Scientist: The target is V-type ATP synthase subunit E from Entamoeba histolytica, or one domain of it: MTDSQVSRQLQQMVKFIEFEAKTKEQEIRTNAEQECEREKATYIEKERNKLEADYQRRVKEAEVKKKITFSQELSESRLQLLEAEDKHIQSLMESVRNKLTESVKSDTYQDLLVKLIQEGIRKVEDKEVTVRCLKSELDKVKKAIDVVKKMDSSLKIQVDDKNFLELTVIGGVSIASYGDKIVCNNTLEHRMNAALVVALPLIRKTVFPSLKNQTQKN
The starting binder is a 65-residue minibinder: MKISEEEEEEIEKKLEFLAEALAKFILGMIEDRSFNGDYKADEDEEFEKKLLKRLIEFAIKKRRR

Folding the sequences together gives this model.
């Protein structure tokens, strides 16, 4: 080899080493840039997923709150309808009571008392009976008893002038057999209550049918 | 679910009519039974229940007119 040939080989080796170094530098730079872009993309996707999860959680919480609020509003509405029904029923009961109270003040009440006493005596199936009434009606009841005695003289009818009925009975009489073995409550309040026991279920079914159906659908 | 003002008014009218019918039934059954011959309490009470139910059904239907 000549000195000129050795010098050319050294220069080519230096250029080749420099080219490999630049190529390696570019590879490292390119790989670093790609890794940086992947890390940025991963970070952005992770943050996007966090925001999406938070949004979906908030949507679900709002849906649950909406269901709870609707259920609470439905329960309140049902309670209000039941309260309105009960107020109407109590108003009906008061209206019936008032009409019966008016009949007690009418001229026909004396004849009604006679009939109530006769019915009570038939129900207790005894000829010796005690009649109890309101204190305010004692004289009326005594008069009615005299009429009943005239119609059937075999009856032994006594008036209890020591134990009176409560004012809540509206009117009428209570008939007891001898020794209080059998008691017939023939007061207007008792008759009203007995009639309402039969009537109220039918009234609730026929007057308020939409209330029952609406509360059952949910 | 609230009852409309029109539905409440119709309910009140039905109940006012029913109050009159119930009071007349209570008083009228006293008068009708007092002088019947073969009075039997259990049979009469069951008859009264049936008659009261029919009266209420009729009153509700007639009130709808």
């Amino acid at each position: 080899m000549t000195d000129s040939q050795v010098s050319r080989q050294l220069q080519q080796m230096v250029k080749f080493i420099e080219f490999e170094a630049k190529t390696k530098e570019q590879e490292i730079r390119t790989n670093a840039e790609q890794e940086c872009e992947r890390e940025k993309a991963t970070y952005i996707e992770k943050e996007r997923n966090k925001l999406e999860a938070d949004y979906q959680r908030r949507v679900k919480e709002a849906e649950v709150k909406k269901k709870i609020t609707f259920s609470q509003e439905l329960s309140e509405s049902r309670l209000q309808l039941l309260e309105a029904e009960d107020k109407h029923i109590q108003s009906l009961m008061e209206s019936v009571r008032n009409k019966l109270t008016e009949s007690v003040k009418s001229d026909t009440y004396q004849d009604l008392l006679v009939k109530l006493i006769q019915e009570g005596i038939r129900k207790v199936e005894d000829k010796e009976v005690t009649v109890r009434c309101l204190k305010s009606e004692l004289d009326k009841v005594k008069k009615a008893i005299d009429v009943v005695k005239k119609m059937d003289s075999s009856l032994k009818i006594q008036v209890d002038d020591k134990n009176f009925l409560e004012l809540t009975v509206i009117g009428g009489v209570s008939i007891a057999s001898y020794g209080d073995k059998i008691v017939c409550n023939n007061t207007l309040e008792h008759r009203m209550n007995a009639a309402l026991v039969v009537a109220l279920p039918l009234i609730r079914k026929t007057v308020f049918p939409s209330l029952k159906n609406q509360t059952q659908k949910n | 679910m609230k009852i409309s003002e029109e539905e409440e008014e119709e309910i009140e009218k039905k109940l006012e009519f029913l109050a009159e019918a119930l009071a007349k039934f209570i008083l009228g059954m006293i008068e009708d039974r007092s002088f019947n011959g073969d009075y039997k309490a259990d049979e009469d009470e069951e008859f009264e229940k049936k008659l009261l139910k029919r009266l209420i059904e009729f009153a509700i239907k007639k009130r709808r007119r």
Where does it sit?

Colleague: On a mostly helical surface of the target. The binder's long first helix runs along target residues from His88 to Arg122, and also touches the later stretch from Arg191 to Phe208. Its second helix covers Ala195 to Val207. The middle is greasy, with binder Leu22, Ile26, Leu27 and Ile30 against target Leu92, Val96, Leu100 and Leu116. Charge surrounds it: binder Glu20 pairs with target Lys99, and binder Arg33 pairs with target Glu119 while lying close to target Lys123 and Arg191. Structures and effects alike are computed, the effects from interface scores; no experiment stands behind them.

Scientist: Start in that greasy middle, with Leu22Ile/Ile26Val. What happens?

Colleague: Predicted binding is essentially unchanged, so the starting design stays the working design. Ile22 keeps target Val96 but loses Leu92. Val26 keeps Leu100, gives up Met192 and Ala195, and touches Arg191. All four side chains are aliphatic, which may be why the swap costs so little.

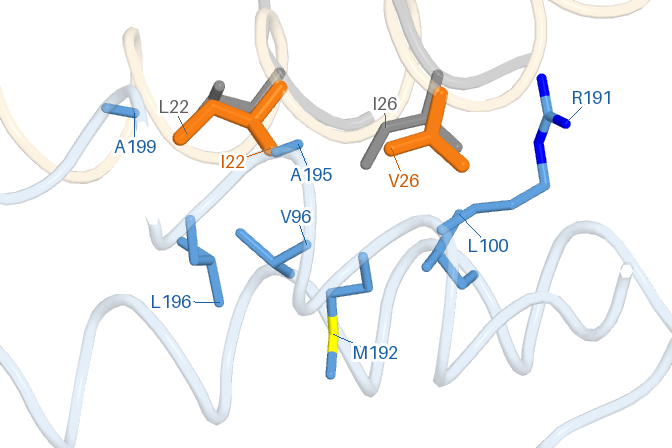
Close-up of Leu22Ile and Ile26Val, old side chains gray and new ones orange, with target residues including Val96, Leu100 and Met192 in blue. Each close-up shows one of several predicted models, with close polar atoms joined by dashes; the text counts only contacts that most of the models share.

Scientist: Next, Tyr39Asp/Ile56Ser. Tyr39 is in the loop, against target Arg122 and Lys123; Ile56 is on helix 2, against Ala199 and Leu202.

Colleague: This pair is predicted to weaken binding, and it is dropped. Neither new residue holds a steady contact, the binder shifts in its modelled pose, and Lys49, Leu52 and Lys53 lose contacts too. Polar Ser56 probably can't replace a greasy side chain at Ala199 and Leu202, though the two mutations aren't separated.

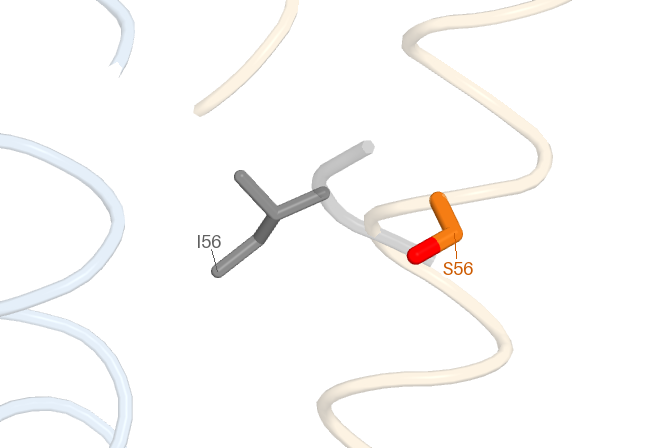
Close-up of Ile56Ser, with the old binder laid onto the new pose and no target residue close enough to be drawn.

Scientist: Then Lys2Pro/Asp32Leu. Lys2 only grazes target Leu81, and Asp32 touches nothing steadily.

Colleague: Predicted affinity is higher, and this becomes the working design. The contacts explain little, since neither Pro2 nor Leu32 makes a steady one. What does appear is binder Glu16 hydrogen-bonding to target Ser95 and pairing with Lys99. Those opposite charges may contribute, but how the mutations bring them about is unclear.

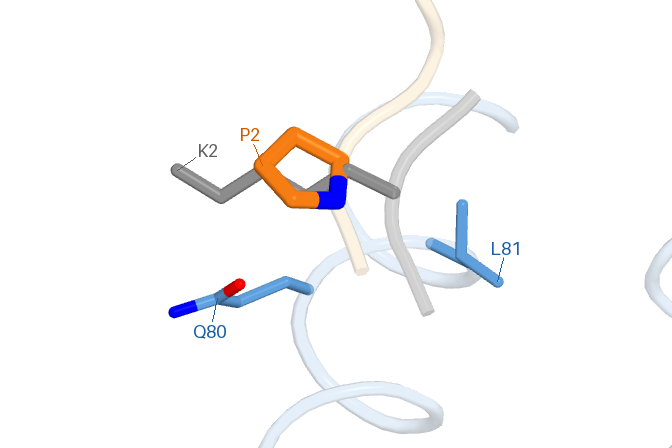
Close-up of Lys2Pro, with target residues Gln80 and Leu81.

Scientist: On that background, Phe17Ala/Met29Ser/Lys49Glu. Only Lys49 has a steady contact, with target Val198.

Colleague: The three together are predicted to be harmless but no gain, so the working design stands. Glu49 still rests on Val198, and Ser29 hydrogen-bonds to target Arg191. Elsewhere small gains, such as Leu22 on Leu92, sit beside small losses, such as Glu12 on His88. Position 49 seems to tolerate either charge.

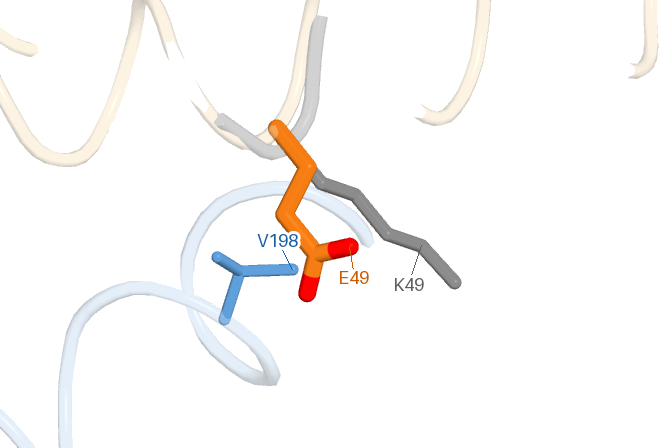
Close-up of Lys49Glu, with target residue Val198.

Scientist: What about Leu18Phe/Ala19Phe/Asp38Glu? Leu18 lies on target Ile203, Ala19 between Ser95 and Lys99, and Asp38 in the loop without contact.

Colleague: Predicted binding is far weaker, and the mutations are not kept. The model no longer places the binder reliably, so there are no new contacts to read. Two large rings side by side on the face of helix 1 may simply be too bulky, especially where Ala19 was, but that is a guess from size.

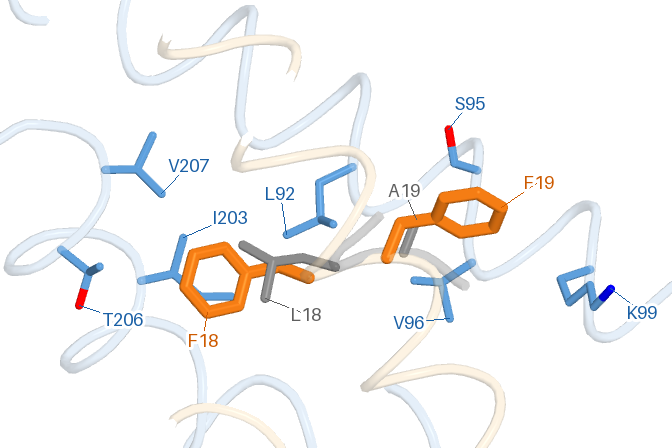
Close-up of Leu18Phe and Ala19Phe, with target residues including Ser95, Lys99 and Ile203.

Scientist: Now the binder's first residues again: Ile3Phe/Ile26Val/Ala41Glu. Ile3 only brushes Leu81.

Colleague: This design ranks higher and is the new working design. Phe3 now lies against target Leu81, Ala84, Glu85, Phe208 and Pro209, and Pro2 gains Leu81 and Ala84. A large aromatic side chain plausibly suits that greasy patch. Val26 makes the same trade as before, and Glu41 touches nothing. Glu16 loses its contacts with Ser95 and Lys99, so the gain comes despite that. Phe3 is the likeliest contributor, but it isn't tested alone.

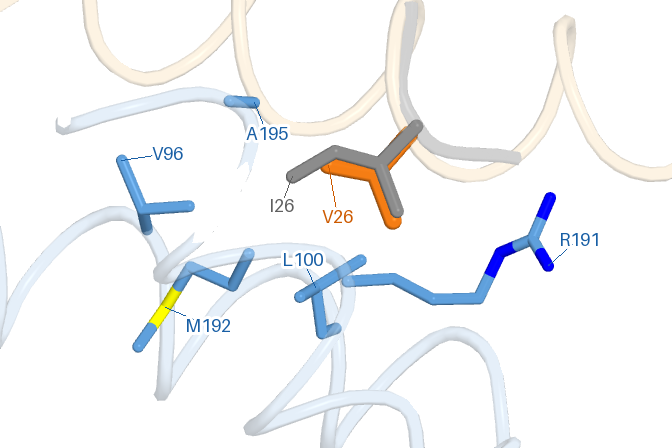
Close-up of Ile26Val, with target residues Val96, Leu100, Arg191, Met192 and Ala195.

Scientist: Try the far end of helix 1, with Ser34Leu/Lys40Ser/Lys49Glu. Ser34 sits on target Lys115.

Colleague: Predicted to be harmful, so the working design is unchanged. Leu34 actually touches more, adding Gln118 and Glu119 to Lys115. But those neighbors are polar or charged, and a greasy side chain gives them little in return, which may be the problem. Ser40 makes no contact, and Glu49 keeps Val198.

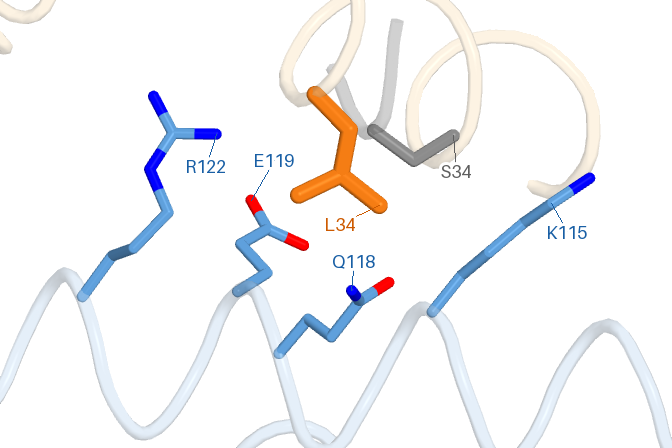
Close-up of Ser34Leu, with target residues Lys115, Gln118, Glu119 and Arg122.

Scientist: And Glu12Asn/Leu22Phe/Ile60Tyr? Glu12 grazes His88, Leu22 holds Leu92 and Val96, and Ile60 holds Val207.

Colleague: It ranks lower and is set aside. Phe22 swaps Leu92 for Ala195 and Leu196 while keeping Val96. Tyr60 loses Val207 and only grazes Thr206, and Ile11 also comes off Val207. Asn12 behaves like Glu12. Weaker greasy contact around Val207 fits the result, though Phe22 could share the blame.

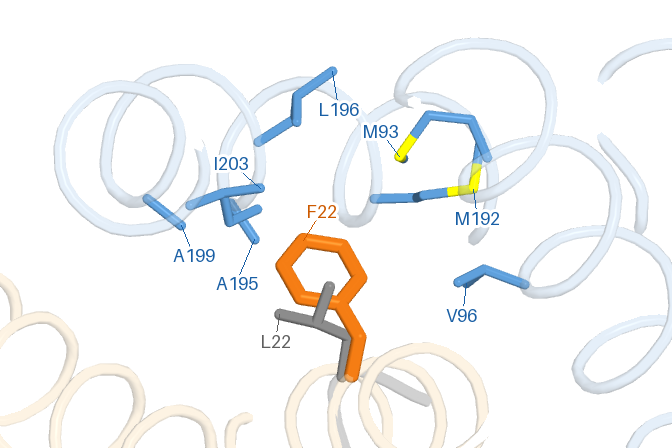
Close-up of Leu22Phe, with target residues including Val96, Ala195 and Leu196.

Scientist: Consider Leu15Lys/Ala23Met/Ser34Leu. Leu15 packs against His88, Leu92 and Val207; Ala23 against Lys99.

Colleague: Predicted binding is weaker, and the working design stays. Lys15 hydrogen-bonds to His88 and Ser91 but gives up Leu92 and Val207. Met23 adds Leu100, and Leu34 again spreads over Lys115, Gln118 and Glu119. Putting a charge where a greasy side chain sat is a plausible cost. Leu34 has now appeared in two weaker designs, each time in company.

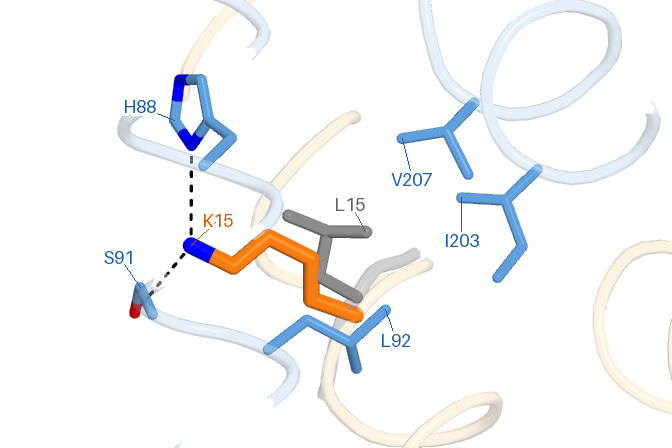
Close-up of Leu15Lys, with target residues including His88, Ser91, Leu92 and Val207.

Scientist: Next, Lys14Asp/Arg33Ser/Ile60Leu. Lys14 and Ile60 both touch Val207, and Arg33 is the one paired with Glu119.

Colleague: This is predicted to strengthen binding, and it becomes the working design. Ser33 loses the salt bridge but still touches Glu119, and its backbone hydrogen-bonds to Arg122. It also takes a positive charge away from target Lys123 and Arg191, which may outweigh the lost pairing. Asp14 and Leu60 both keep Val207, and Glu16 regains Ser95 and Lys99. The three mutations can't be ranked against each other.

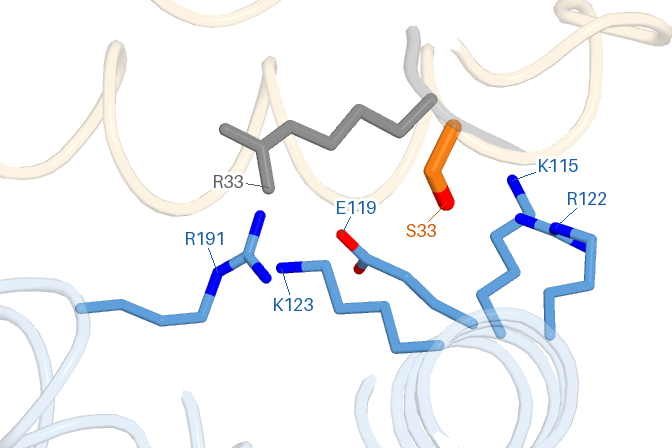
Close-up of Arg33Ser, with target residues Lys115, Glu119, Arg122, Lys123 and Arg191.

Scientist: Then Lys24Asp/Glu48Trp/Glu57Arg, where only Glu57 comes near the target, at Leu202.

Colleague: Predicted affinity barely moves, so nothing is carried forward. Asp24 and Trp48 make no steady contact, as expected for positions facing away. Arg57 rests more firmly on Leu202, without visible benefit.

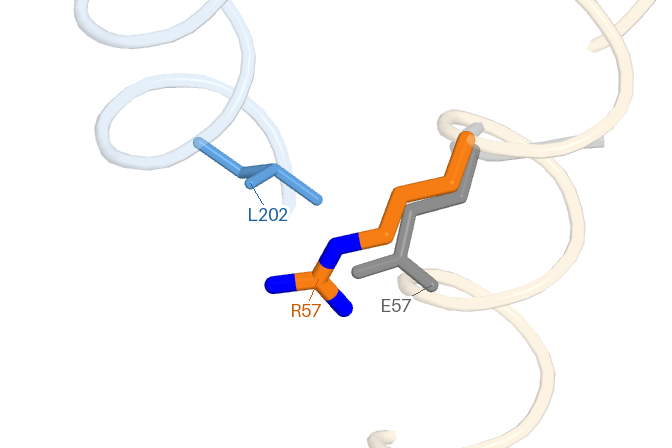
Close-up of Glu57Arg, with target residue Leu202.

Scientist: How about Leu15Ile/Lys53Phe/Ile56Leu? Lys53 sits on Leu202, and Ile56 on Ala199, Leu202 and Ile203.

Colleague: About level with the working design, which is kept. Ile15 holds only Leu92, losing His88 and Val207. Phe53 adds Val198, while Leu56 drops Ile203. Gains and losses may cancel. Position 15 seems to accept another aliphatic side chain, at least in this company.

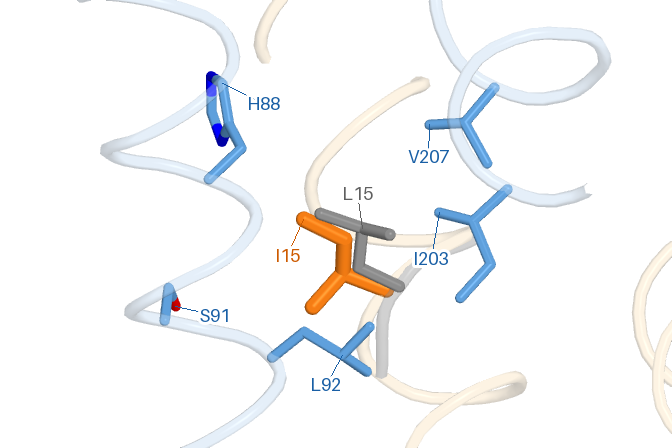
Close-up of Leu15Ile, with target residues including His88, Leu92 and Val207.

Scientist: Now Glu7Trp/Ile11Phe/Leu52Met. Glu7 touches Pro209, Ile11 touches His88, Val207 and Phe208, and Leu52 touches Ala195, Val198 and Ala199.

Colleague: The combination is predicted to weaken binding and goes no further. That isn't obvious from the contacts: Trp7 reaches His88, Val207, Phe208 and Pro209, and its side chain hydrogen-bonds to the backbone of Val207. Phe11 and Met52 keep their old partners. However, Pro2, Asp14 and Leu15 each lose one, so the added bulk may crowd its neighbors.

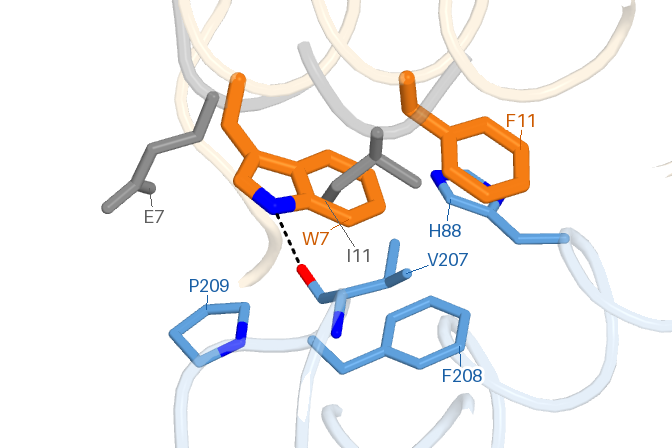
Close-up of Glu7Trp and Ile11Phe, with target residues His88, Val207, Phe208 and Pro209.

Scientist: Leu18Ile/Lys53Ser is a milder pair, on Ile203 and Leu202.

Colleague: No real change is predicted, and the working design remains. Ile18 keeps Ile203 and adds Leu92. Ser53 only grazes Leu202, and Ile56 loses Ile203. Swapping one aliphatic side chain for another at 18 looks tolerable, and Lys53 doesn't seem essential.

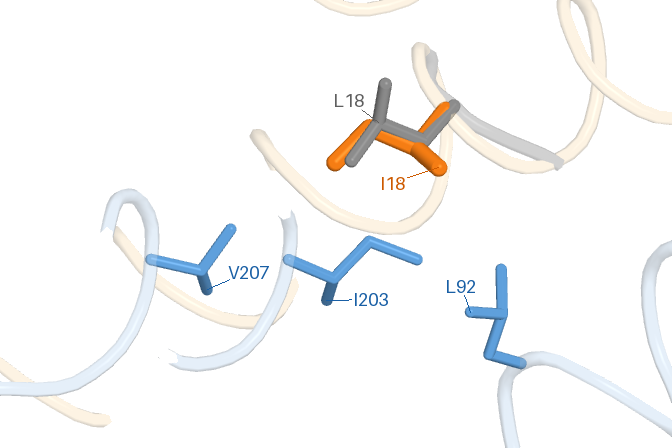
Close-up of Leu18Ile, with target residues Leu92, Ile203 and Val207.

Scientist: And Glu31Tyr/Leu52Val/Glu57Phe? Glu31 grazes Leu112 and Lys115.

Colleague: Again roughly equal, so the mutations aren't adopted. Tyr31 settles on Leu112 and Lys115, and its side chain hydrogen-bonds to the backbone of Thr108. Phe57 covers Leu202 and Thr206, but the smaller Val52 keeps only Val198. That loss may offset the new contacts.

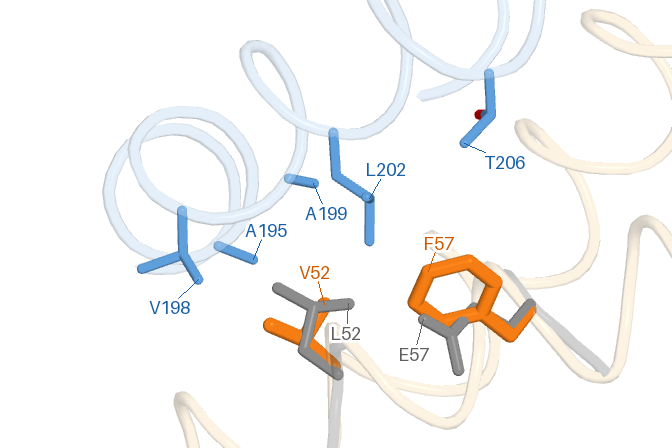
Close-up of Leu52Val and Glu57Phe, with target residues including Ala195, Val198, Ala199 and Leu202.

Scientist: That was the last one. Which design finishes on top?

Colleague: The one with Lys14Asp/Arg33Ser/Ile60Leu, built on the two earlier gains. Its predicted affinity is far higher than the starting design's, and its modelled interface is confident. Whether it binds in reality is unknown.
Final sequence: MPFSEEEEEEIEKDLEFLAEALAKFVLGMIELSSFNGDYKEDEDEEFEKKLLKRLIEFALKKRRR

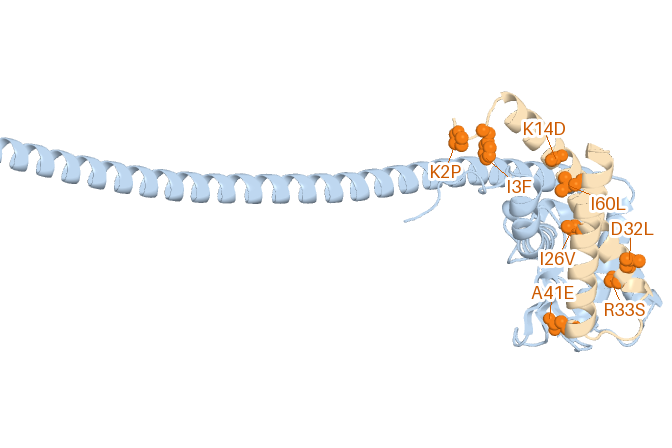
The whole final complex, target pale blue and binder pale orange, with the side chains that differ from the start shown as orange spheres.

Scientist: So what does this target want from a binder?

Colleague: The predictions favor a greasy stripe along helix 1. Positions 11, 15, 18, 22, 26, 27 and 30 carry it with aliphatic side chains, and Leu, Ile or Val can often trade places. Lys15 and the aromatics tried at 11, 18 and 22 appear only in weaker designs, always alongside other mutations. Position 19 is best kept small, since Phe19 belongs to the design that fares worst.

At the start of the chain, Phe3 beside Pro2 covers Leu81, Ala84, Phe208 and Pro209. On helix 2, positions 56 and 60 favor Ile or Leu against Ala199, Leu202 and Val207; Ser56 and Tyr60 both come with losses. Positions 49, 53 and 57 are forgiving.

For charge, acids at 16 and 20 suit target Lys99. Near Lys123 and Arg191, small, neutral Ser33 appears preferable to Arg, and Ser34 preferable to Leu beside Lys115 and Glu119. Avoid judging a mutation by how much it touches: Leu34 and Trp7 both gain contacts in designs predicted to bind less well.